# Mutating a minibinder against riboflavin kinase

The target is a riboflavin kinase from Micrococcales, possibly a single domain of the full protein. The binding site spans a helix, several strands and the neighboring loops.

Target sequence: MRRLLAEGDVAAAGEILGRPHRVVGEVVHGEHRGRELGYPTANMSQDSLGILPADGVYAGWLVRRGLPEGHPDRRLPAAVSVGTNPTFDGVRRVLESYVLDRTDLDLYGEQVGVELVERIRPTLRFSSVDELLDAMSSDVERTRAVLGVTAP

Starting binder, a 90-residue miniprotein: SIKDRNFSDEYIAAFKKLLESFLEDAIKAAKKFERKGGKPTKKGFKKIVKDNPKLKRLAKKMYDMVKFMTKGITEEEFLELLFKSLLKAQ

Predicted complex (target, then binder):
């Protein structure tokens, strides 16, 4: 289990668990407001529970635990970024969810479960702005394909 | 209107508009810098941006828009990517 997650193989981990691997916690303020960027973003509290897999981008579901099971906005498609940010006294591992195709949500302060379905890619280095933009577009499209959702 | 694009295309289009505005102003600033004996180097470009509040704000906004997908990239490294874009635009 820990080795599959450390390798970023959340799909294999999910097969063993009989459900997607999950990180559960509170949505806190990140480095930017999701509304300003056209997508709601959900930065997970450092007190969140669940092993963070290898750095990279994942297709996943953001589950709003405060909403009832039948609510249409309870389970939202997301591109999930796992990364390591250097700090003054070490490193900080962060999980940030980018909810697809929604600009009308305010997720701050909510308790959420982030279900990790499949790794889209490892962390990449970019040599141009064009490569960076292509990766962003590709990440969104691949997330939709993995999750079986369509563009609006 | 974006009849043939999904919502992610709007985000990328917004970023591209900021990039176009940044490059337009950066070209003007670079020409002024060169007229004063400055050189069109990476170091010169960083100084141009550092000394120009509008360019600095645009670069920061673009960086904030993309750092979600570019874990580990610093703002300075992103500025170097902008410099490469400036060279291609000239």
């Amino acid at each position: 289990m820990r080795r599959l997650l450390a390798e970023g193989d959340v799909a294999a981990a999910g097969e063993i668990l009989g459900r997607p691997h999950r990180v559960v916690g509170e949505v806190v303020h990140g480095e930017h407001r999701g509304r300003e960027l056209g997508y709601p973003t959900a930065n997970m509290s450092q007190d969140s529970l669940g092993i963070l897999p290898a750095d990279g981008v994942y297709a996943g579901w953001l589950v709003r635990r405060g909403l009832p099971e039948g609510h249409p906005d309870r389970r939202l498609p997301a591109a999930v970024s796992v990364g390591t940010n250097p700090t003054f006294d070490g490193v900080r591992r962060v999980l940030e969810s980018y909810v697809l195709d929604r600009t009308d949500l305010d997720l701050y302060g909510e308790q959420v479960g982030v279900e990790l379905v499949e790794r889209i890619r490892p962390t990449l280095r970019f040599s141009s702005v064009d490569e960076l933009l292509d990766a962003m577009s590709s990440d969104v499209e691949r997330t939709r394909a993995v999750l079986g959702v369509t563009a609006p | 209107s974006i009849k043939d694009r999904n919502f992610s295309d709007e985000y990328i289009a917004a970023f591209k508009k900021l990039l176009e505005s940044f490059l337009e102003d950066a070209i003007k600033a670079a020409k002024k810098f060169e007229r004063k004996g400055g050189k069109p180097t990476k170091k010169g470009f960083k100084k141009i941006v550092k000394d120009n509040p509008k360019l600095k704000r645009l670069a920061k906004k673009m960086y904030d828009m993309v750092k979600f997908m570019t874990k580990g990239i610093t703002e300075e490294e992103f500025l170097e990517l902008l410099f490469k874009s400036l060279l291609k635009a000239q």

Every effect reported here rests on a modelled interface, so structures and outcomes alike are computed, not measured. Each mutant is made from the best design so far and compared with it.

## 1. F68K and L82M

Binder Phe68, in helix 3, packs against the target's Ser81, Glu96 and Tyr98, with a backbone hydrogen bond to Ser81. Binder Leu82, in helix 4, only grazes target Val129.

With F68K and L82M, predicted binding moves sharply downward. The mutant cannot be placed reliably on the target, so contacts offer no explanation and neither mutation can be singled out.

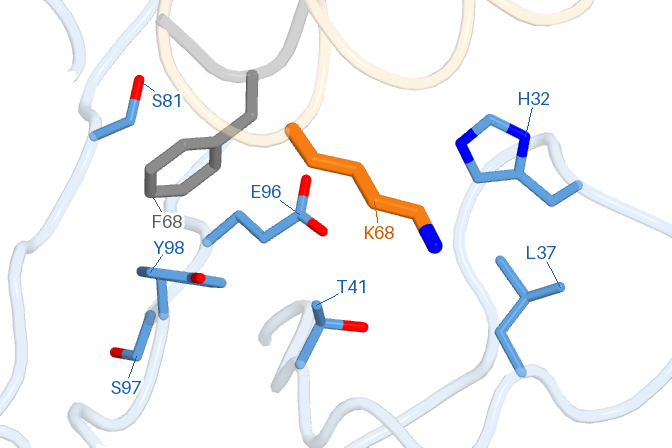
F68K near target Ser81, Glu96 and Tyr98, with the old side chain gray, the new one orange and target residues blue. Only one of the repeated predictions is pictured each time, with dashes for its possible hydrogen bonds; the text counts only contacts that most of the models share.

## 2. M69R

Binder Met69, in helix 3, lies against the target's Met136 and Asp139 and makes a backbone hydrogen bond to Arg121.

The M69R change seems to help predicted binding and is carried forward. The binder shifts, and Arg69 keeps the Met136 and Arg121 contacts while reaching target Tyr98. Helix 1 gains packing too. Arginine's long stem probably stands in for methionine while extending farther across the site.

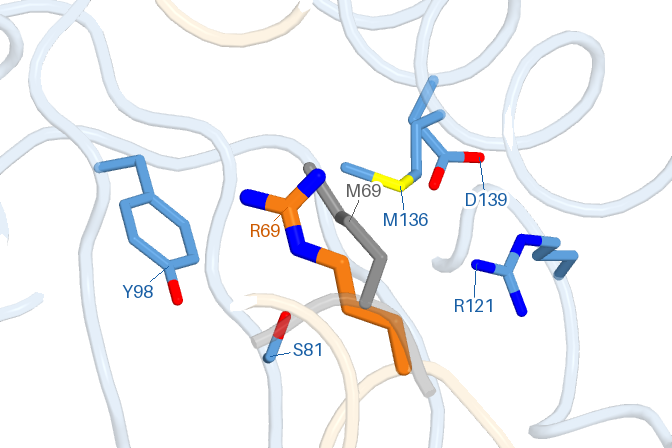
M69R with target Tyr98, Arg121, Met136 and Asp139.

## 3. D64N and V66F

Both positions lie in binder helix 3. Asp64 has no steady partner, whereas Val66 rests on the target's Leu132 and Met136.

The pair gives a predicted loss of affinity. Asn64 merely brushes target Glu31 and His32, and Phe66 keeps Leu132 but loses Met136. The ring may fit this hydrophobic patch poorly, though its effect is not isolated.

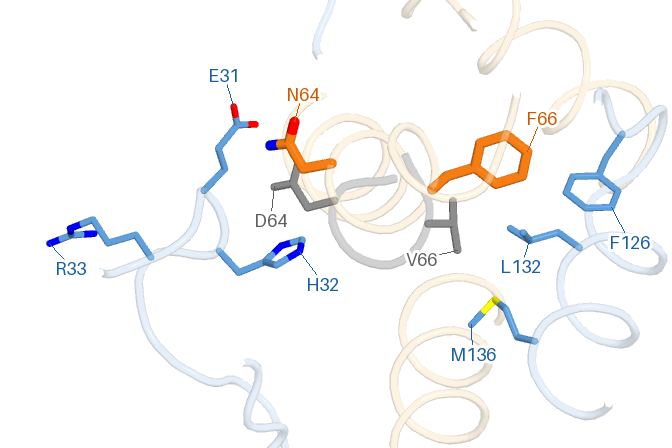
V66F and D64N with target Glu31, His32, Leu132 and Met136.

## 4. F7A, S8M and K71P

In binder helix 1, Phe7 touches target Asp101 and Ser8 touches Val140. Binder Lys71, in the loop after helix 3, contacts target Thr123 and Leu124, with a backbone hydrogen bond to the latter.

This mutant may well bind more tightly in the model, and it becomes the best design so far. Ala7 makes little contact, but Met8 spreads over the target's Tyr98, Met136 and Val140, and Pro71 settles against Gly56, Val57 and Thr123. Added nonpolar packing plausibly outweighs the lost hydrogen bond.

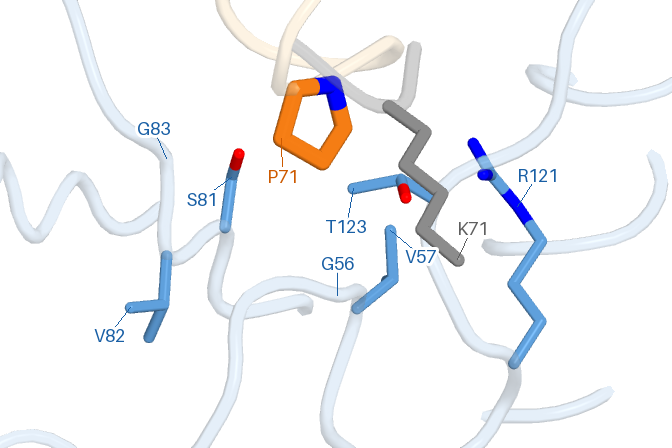
K71P with target Gly56, Val57 and Thr123, the old binder overlaid on the new pose.

## 5. M8A, P71T and L81E

Binder Met8 and Pro71 make the contacts just described. Binder Leu81, in helix 4, covers the target loop at Phe126, Ser127 and Ser128.

This mutant is expected to bind far less avidly. The binder shifts, and Ala8 and Glu81 only skim the surface. Thr71 restores the backbone bond to target Leu124 but leaves Gly56 and Val57. Any of these packing losses could be responsible.

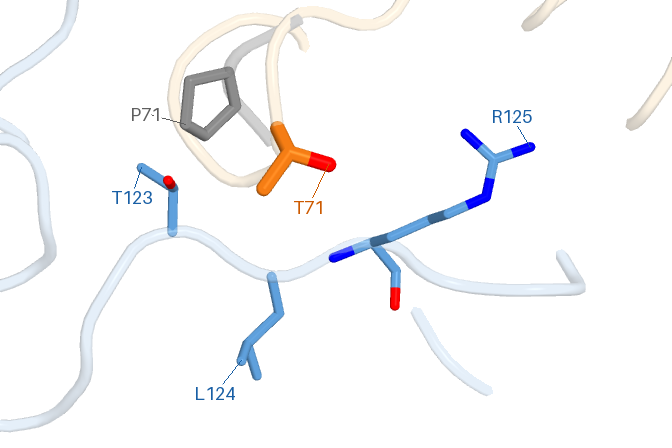
P71T with target Thr123, Leu124 and Arg125, the old binder overlaid on the new pose.

## 6. K16R and F68S

Binder Lys16, in helix 1, leans on target Leu133. Binder Phe68 now touches the target's His32, Thr41 and Glu96 and hydrogen-bonds to Ser81 through the backbone.

Predicted recognition of the target is better, and both mutations are kept. Arg16 retains Leu133 and adds a salt bridge to target Asp130, a possible source of the gain. Ser68 makes only faint contact, so the aromatic ring appears dispensable.

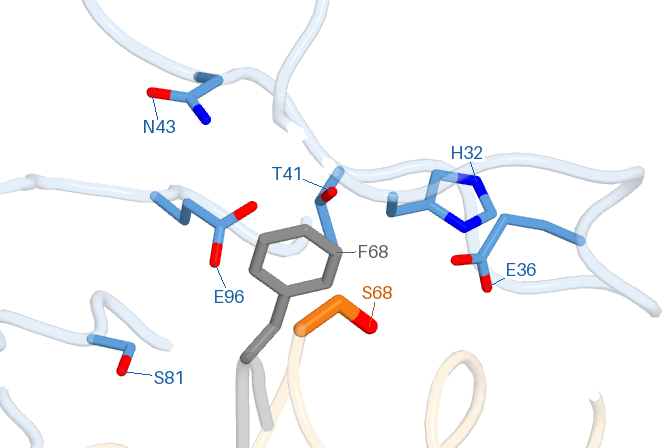
F68S with target His32, Thr41, Ser81 and Glu96.

## 7. V66S and K88Y

Binder Val66 sits on the target's Leu132 and Met136, while binder Lys88, in helix 4, scarcely reaches Asp130.

Predicted binding falls steeply, and no dependable pose emerges. A small polar serine would be a poor partner for two hydrophobic residues, but K88Y may also contribute.

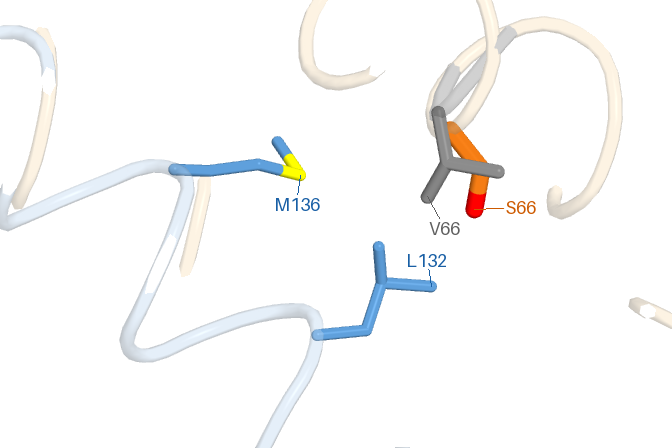
V66S with target Leu132 and Met136, the mutant overlaid on the earlier design's pose.

## 8. D64E and V66Y

Binder Asp64 lightly touches target His32, and binder Val66 bridges Leu132 and Met136.

These changes seem to hurt predicted binding badly. Glu64 gains a hydrogen bond to His32, but Tyr66, like phenylalanine before it, loses Met136. The binder shifts and its Pro71 leaves target Gly56 and Val57, suggesting that a ring at position 66 unseats the neighboring loop.

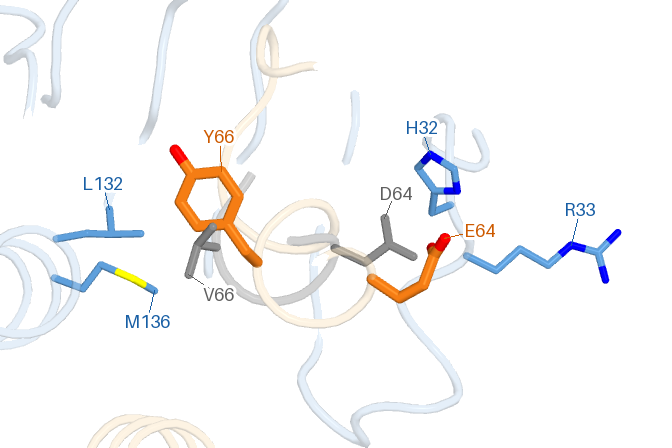
D64E and V66Y with target His32, Leu132 and Met136.

## 9. K67V

Binder Lys67, in helix 3, lies against target His32.

K67V gives a large predicted loss of affinity. Val67 finds no steady partner, and contacts also drop away at binder positions 7, 12 and 71. Valine is probably too short to reach the target, and its branching suits a helix less well.

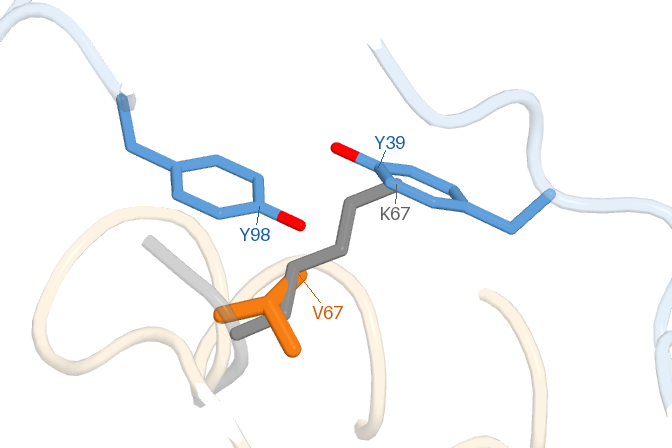
K67V with target Tyr39 and Tyr98, the old binder overlaid on the new pose.

## 10. Y11Q and K61N

Binder Tyr11, in helix 1, meets the target's Leu37, Tyr39 and Met136. Binder Lys61, in helix 3, grazes Leu37.

This mutant may well bind about as tightly in the model, so the best design so far stands. Gln11 keeps only Tyr39, and Asn61 has no steady contact. Binder residues 68 and 69 gain backbone hydrogen bonds to target Ser81 and Arg121, perhaps offsetting the lost packing.

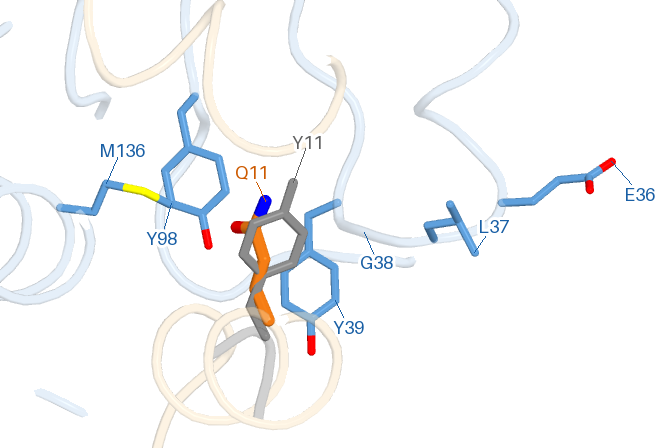
Y11Q with target Leu37, Tyr39 and Met136.

## 11. V66T

This mutation replaces one methyl group of binder Val66, which faces target Leu132 and Met136, with a hydroxyl.

The V66T mutant is predicted to bind far less avidly. Thr66 still touches both residues, so polarity is a likelier cause than shape: burying a hydroxyl against hydrophobic side chains is costly. Together with the earlier mutants, this points to a small, nonpolar requirement.

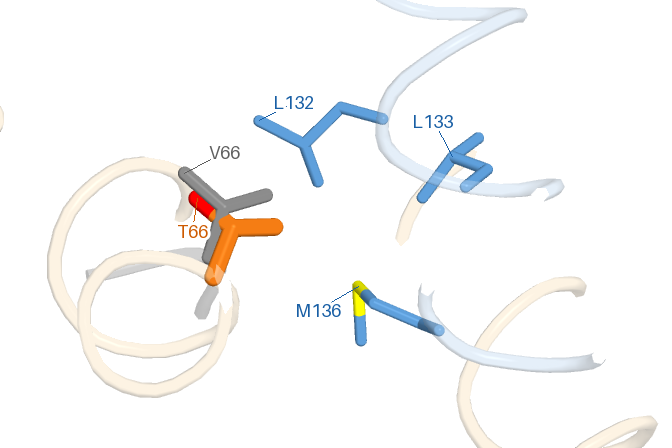
V66T with target Leu132, Leu133 and Met136.

## 12. N6K, A7F and K60E

Binder Asn6, just before helix 1, touches target Arg144, and binder Ala7 touches Tyr39 and Asp101. Lys60, in binder helix 3, has no steady partner.

Predicted recognition is much poorer. Lys6 loses Arg144, perhaps through charge repulsion, and Glu60 remains free. Phe7 trades Asp101 for target Thr103, while binder Met8 loses Met136. The larger ring may displace helix 1.

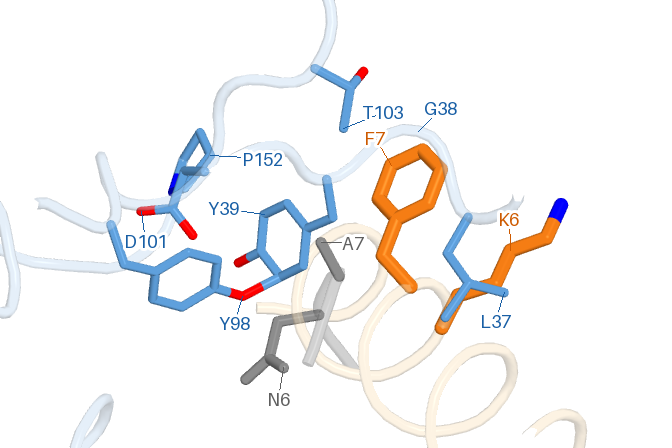
A7F and N6K with target Tyr39, Asp101 and Thr103.

## 13. L81S

Binder Leu81 packs along the target's Phe126, Ser127 and Ser128.

With L81S, predicted binding turns sharply downward. Ser81 of the binder only brushes target Val129, and binder Pro71 loses Gly56 and Thr123. Glutamate also gave up this packing, so a sizeable hydrophobic side chain probably anchors helix 4 here.

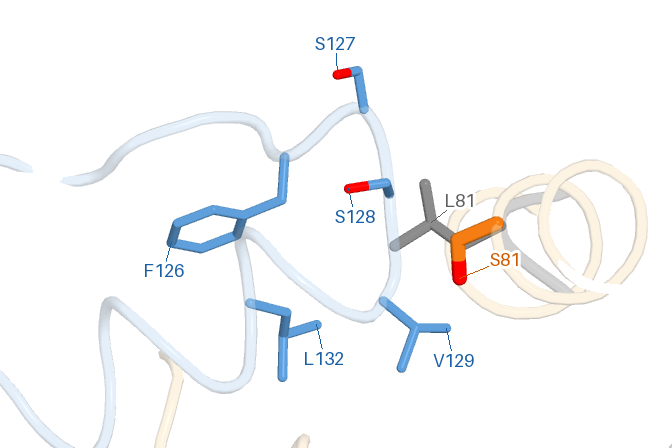
L81S with target Phe126, Ser127, Ser128 and Val129.

## 14. A7F, M8S and T70I

Binder Ala7 contacts target Tyr39 and Asp101, Met8 contacts Met136 and Val140, and the binder's loop residue Thr70 contacts Phe126.

The combination seems to hurt predicted binding. Ile70 extends onto target Leu132 and Met136, but Phe7 touches only Thr103 and Ser8 has no steady partner. Weaker helix 1 packing may mask any benefit from isoleucine.

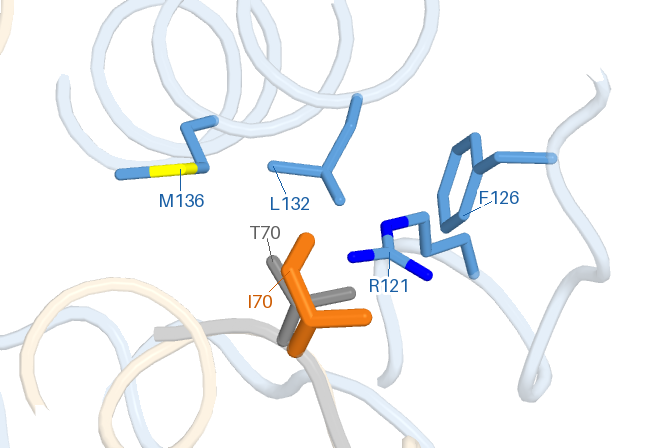
T70I with target Phe126, Leu132 and Met136.

## 15. Y11L, Y63F and I73L

Binder Tyr11 touches the target's Leu37, Tyr39 and Met136. Binder Tyr63, in helix 3, has no steady contact, and Ile73, in the following loop, barely reaches target Leu132.

The result is a predicted gain in affinity, and all three mutations are carried forward. Leu11 keeps only Tyr39, as glutamine did, while Phe63 meets target His32 and Leu73 packs against Leu132. These new contacts may explain the gain, although no mutant separates them.

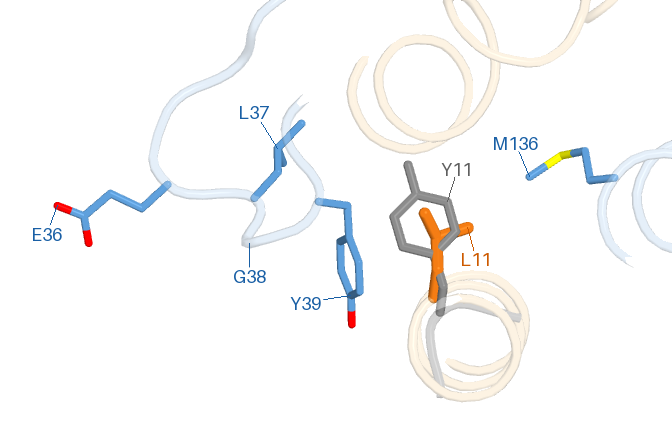
Y11L with target Leu37, Tyr39 and Met136.

## 16. P71K

Binder Pro71 nestles among the target's Gly56, Val57, Ser81 and Thr123.

Taken alone, P71K may well bind far less tightly in the model. Lys71 only skims Thr123 and Leu124, and binder helix 3 loses contacts with target His32, Thr41 and Asn85. This reversal isolates proline's value: its compact, rigid ring seems to fit where neither lysine nor threonine does.

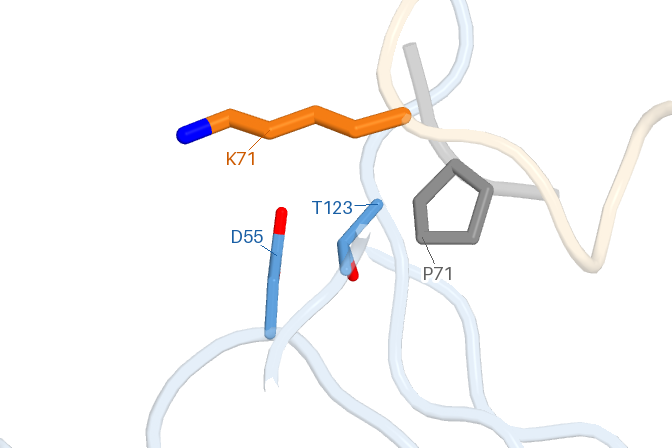
P71K with target Asp55 and Thr123, the old binder overlaid on the new pose.

## 17. F15L and D64P

Binder Phe15, in helix 1, covers target Val129 and Leu133, and binder Asp64 rests against His32.

This mutant is expected to bind much less avidly. Leu15 loses Val129, Pro64 has no steady contact, and the binder shifts, pulling its Val66 off target Met136. Proline may distort helix 3, though the smaller residue at position 15 could also matter.

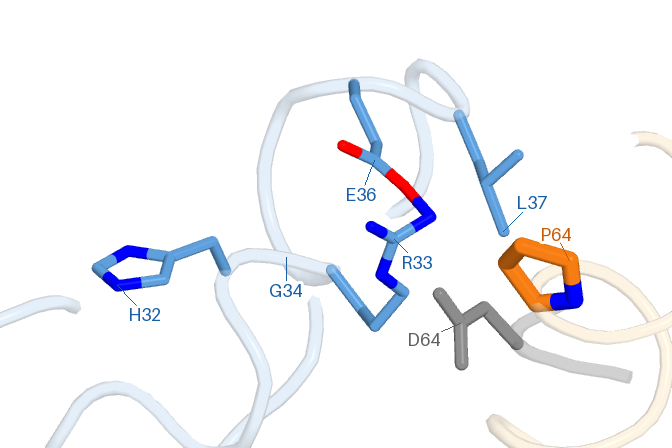
D64P with target His32, Arg33 and Leu37.

## What this target asks of a binder

The best design overall is mutant 15, which carries F7A, S8M, Y11L, K16R, Y63F, F68S, M69R, K71P and I73L. Its modelled interface is confident, and it is predicted to bind far better than the starting design.

Final sequence: SIKDRNAMDELIAAFRKLLESFLEDAIKAAKKFERKGGKPTKKGFKKIVKDNPKLKRLAKKMFDMVKSRTPGLTEEEFLELLFKSLLKAQ

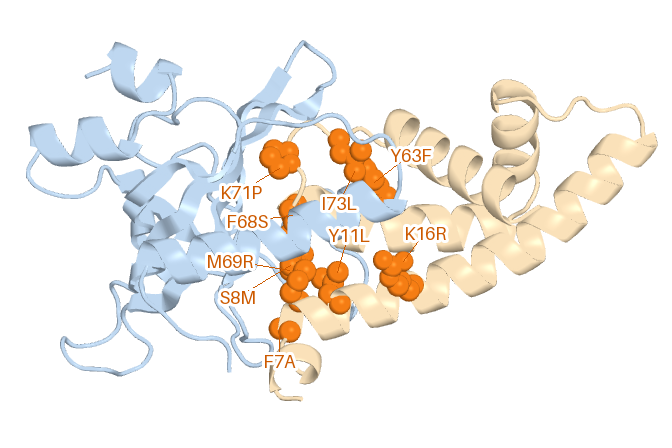
The final complex, with the target pale blue, the binder pale orange and side chains that differ from the start as orange spheres.

The predictions favor nonpolar cover for the target helix from Val129 to Val140, supplied by binder Met8, Ile12, Phe15, Val66 and Leu73. Single mutations give the clearest guidance for the binder: valine at 66 against target Leu132 and Met136, a long side chain such as lysine at 67 beside His32, arginine at 69 across Tyr98 and Met136, proline at 71 against Gly56 and Val57, and leucine at 81 on the Phe126 loop.

Combined mutations suggest, less firmly, a small residue at binder position 7, methionine at 8 and arginine at 16 to pair with target Asp130. Positions 11 and 68 appear not to need aromatic rings. The predictions disfavor polar or aromatic residues at 66, polar residues at 81, shortening 8 or 67, replacing Pro71 and, tentatively, placing proline within helix 3.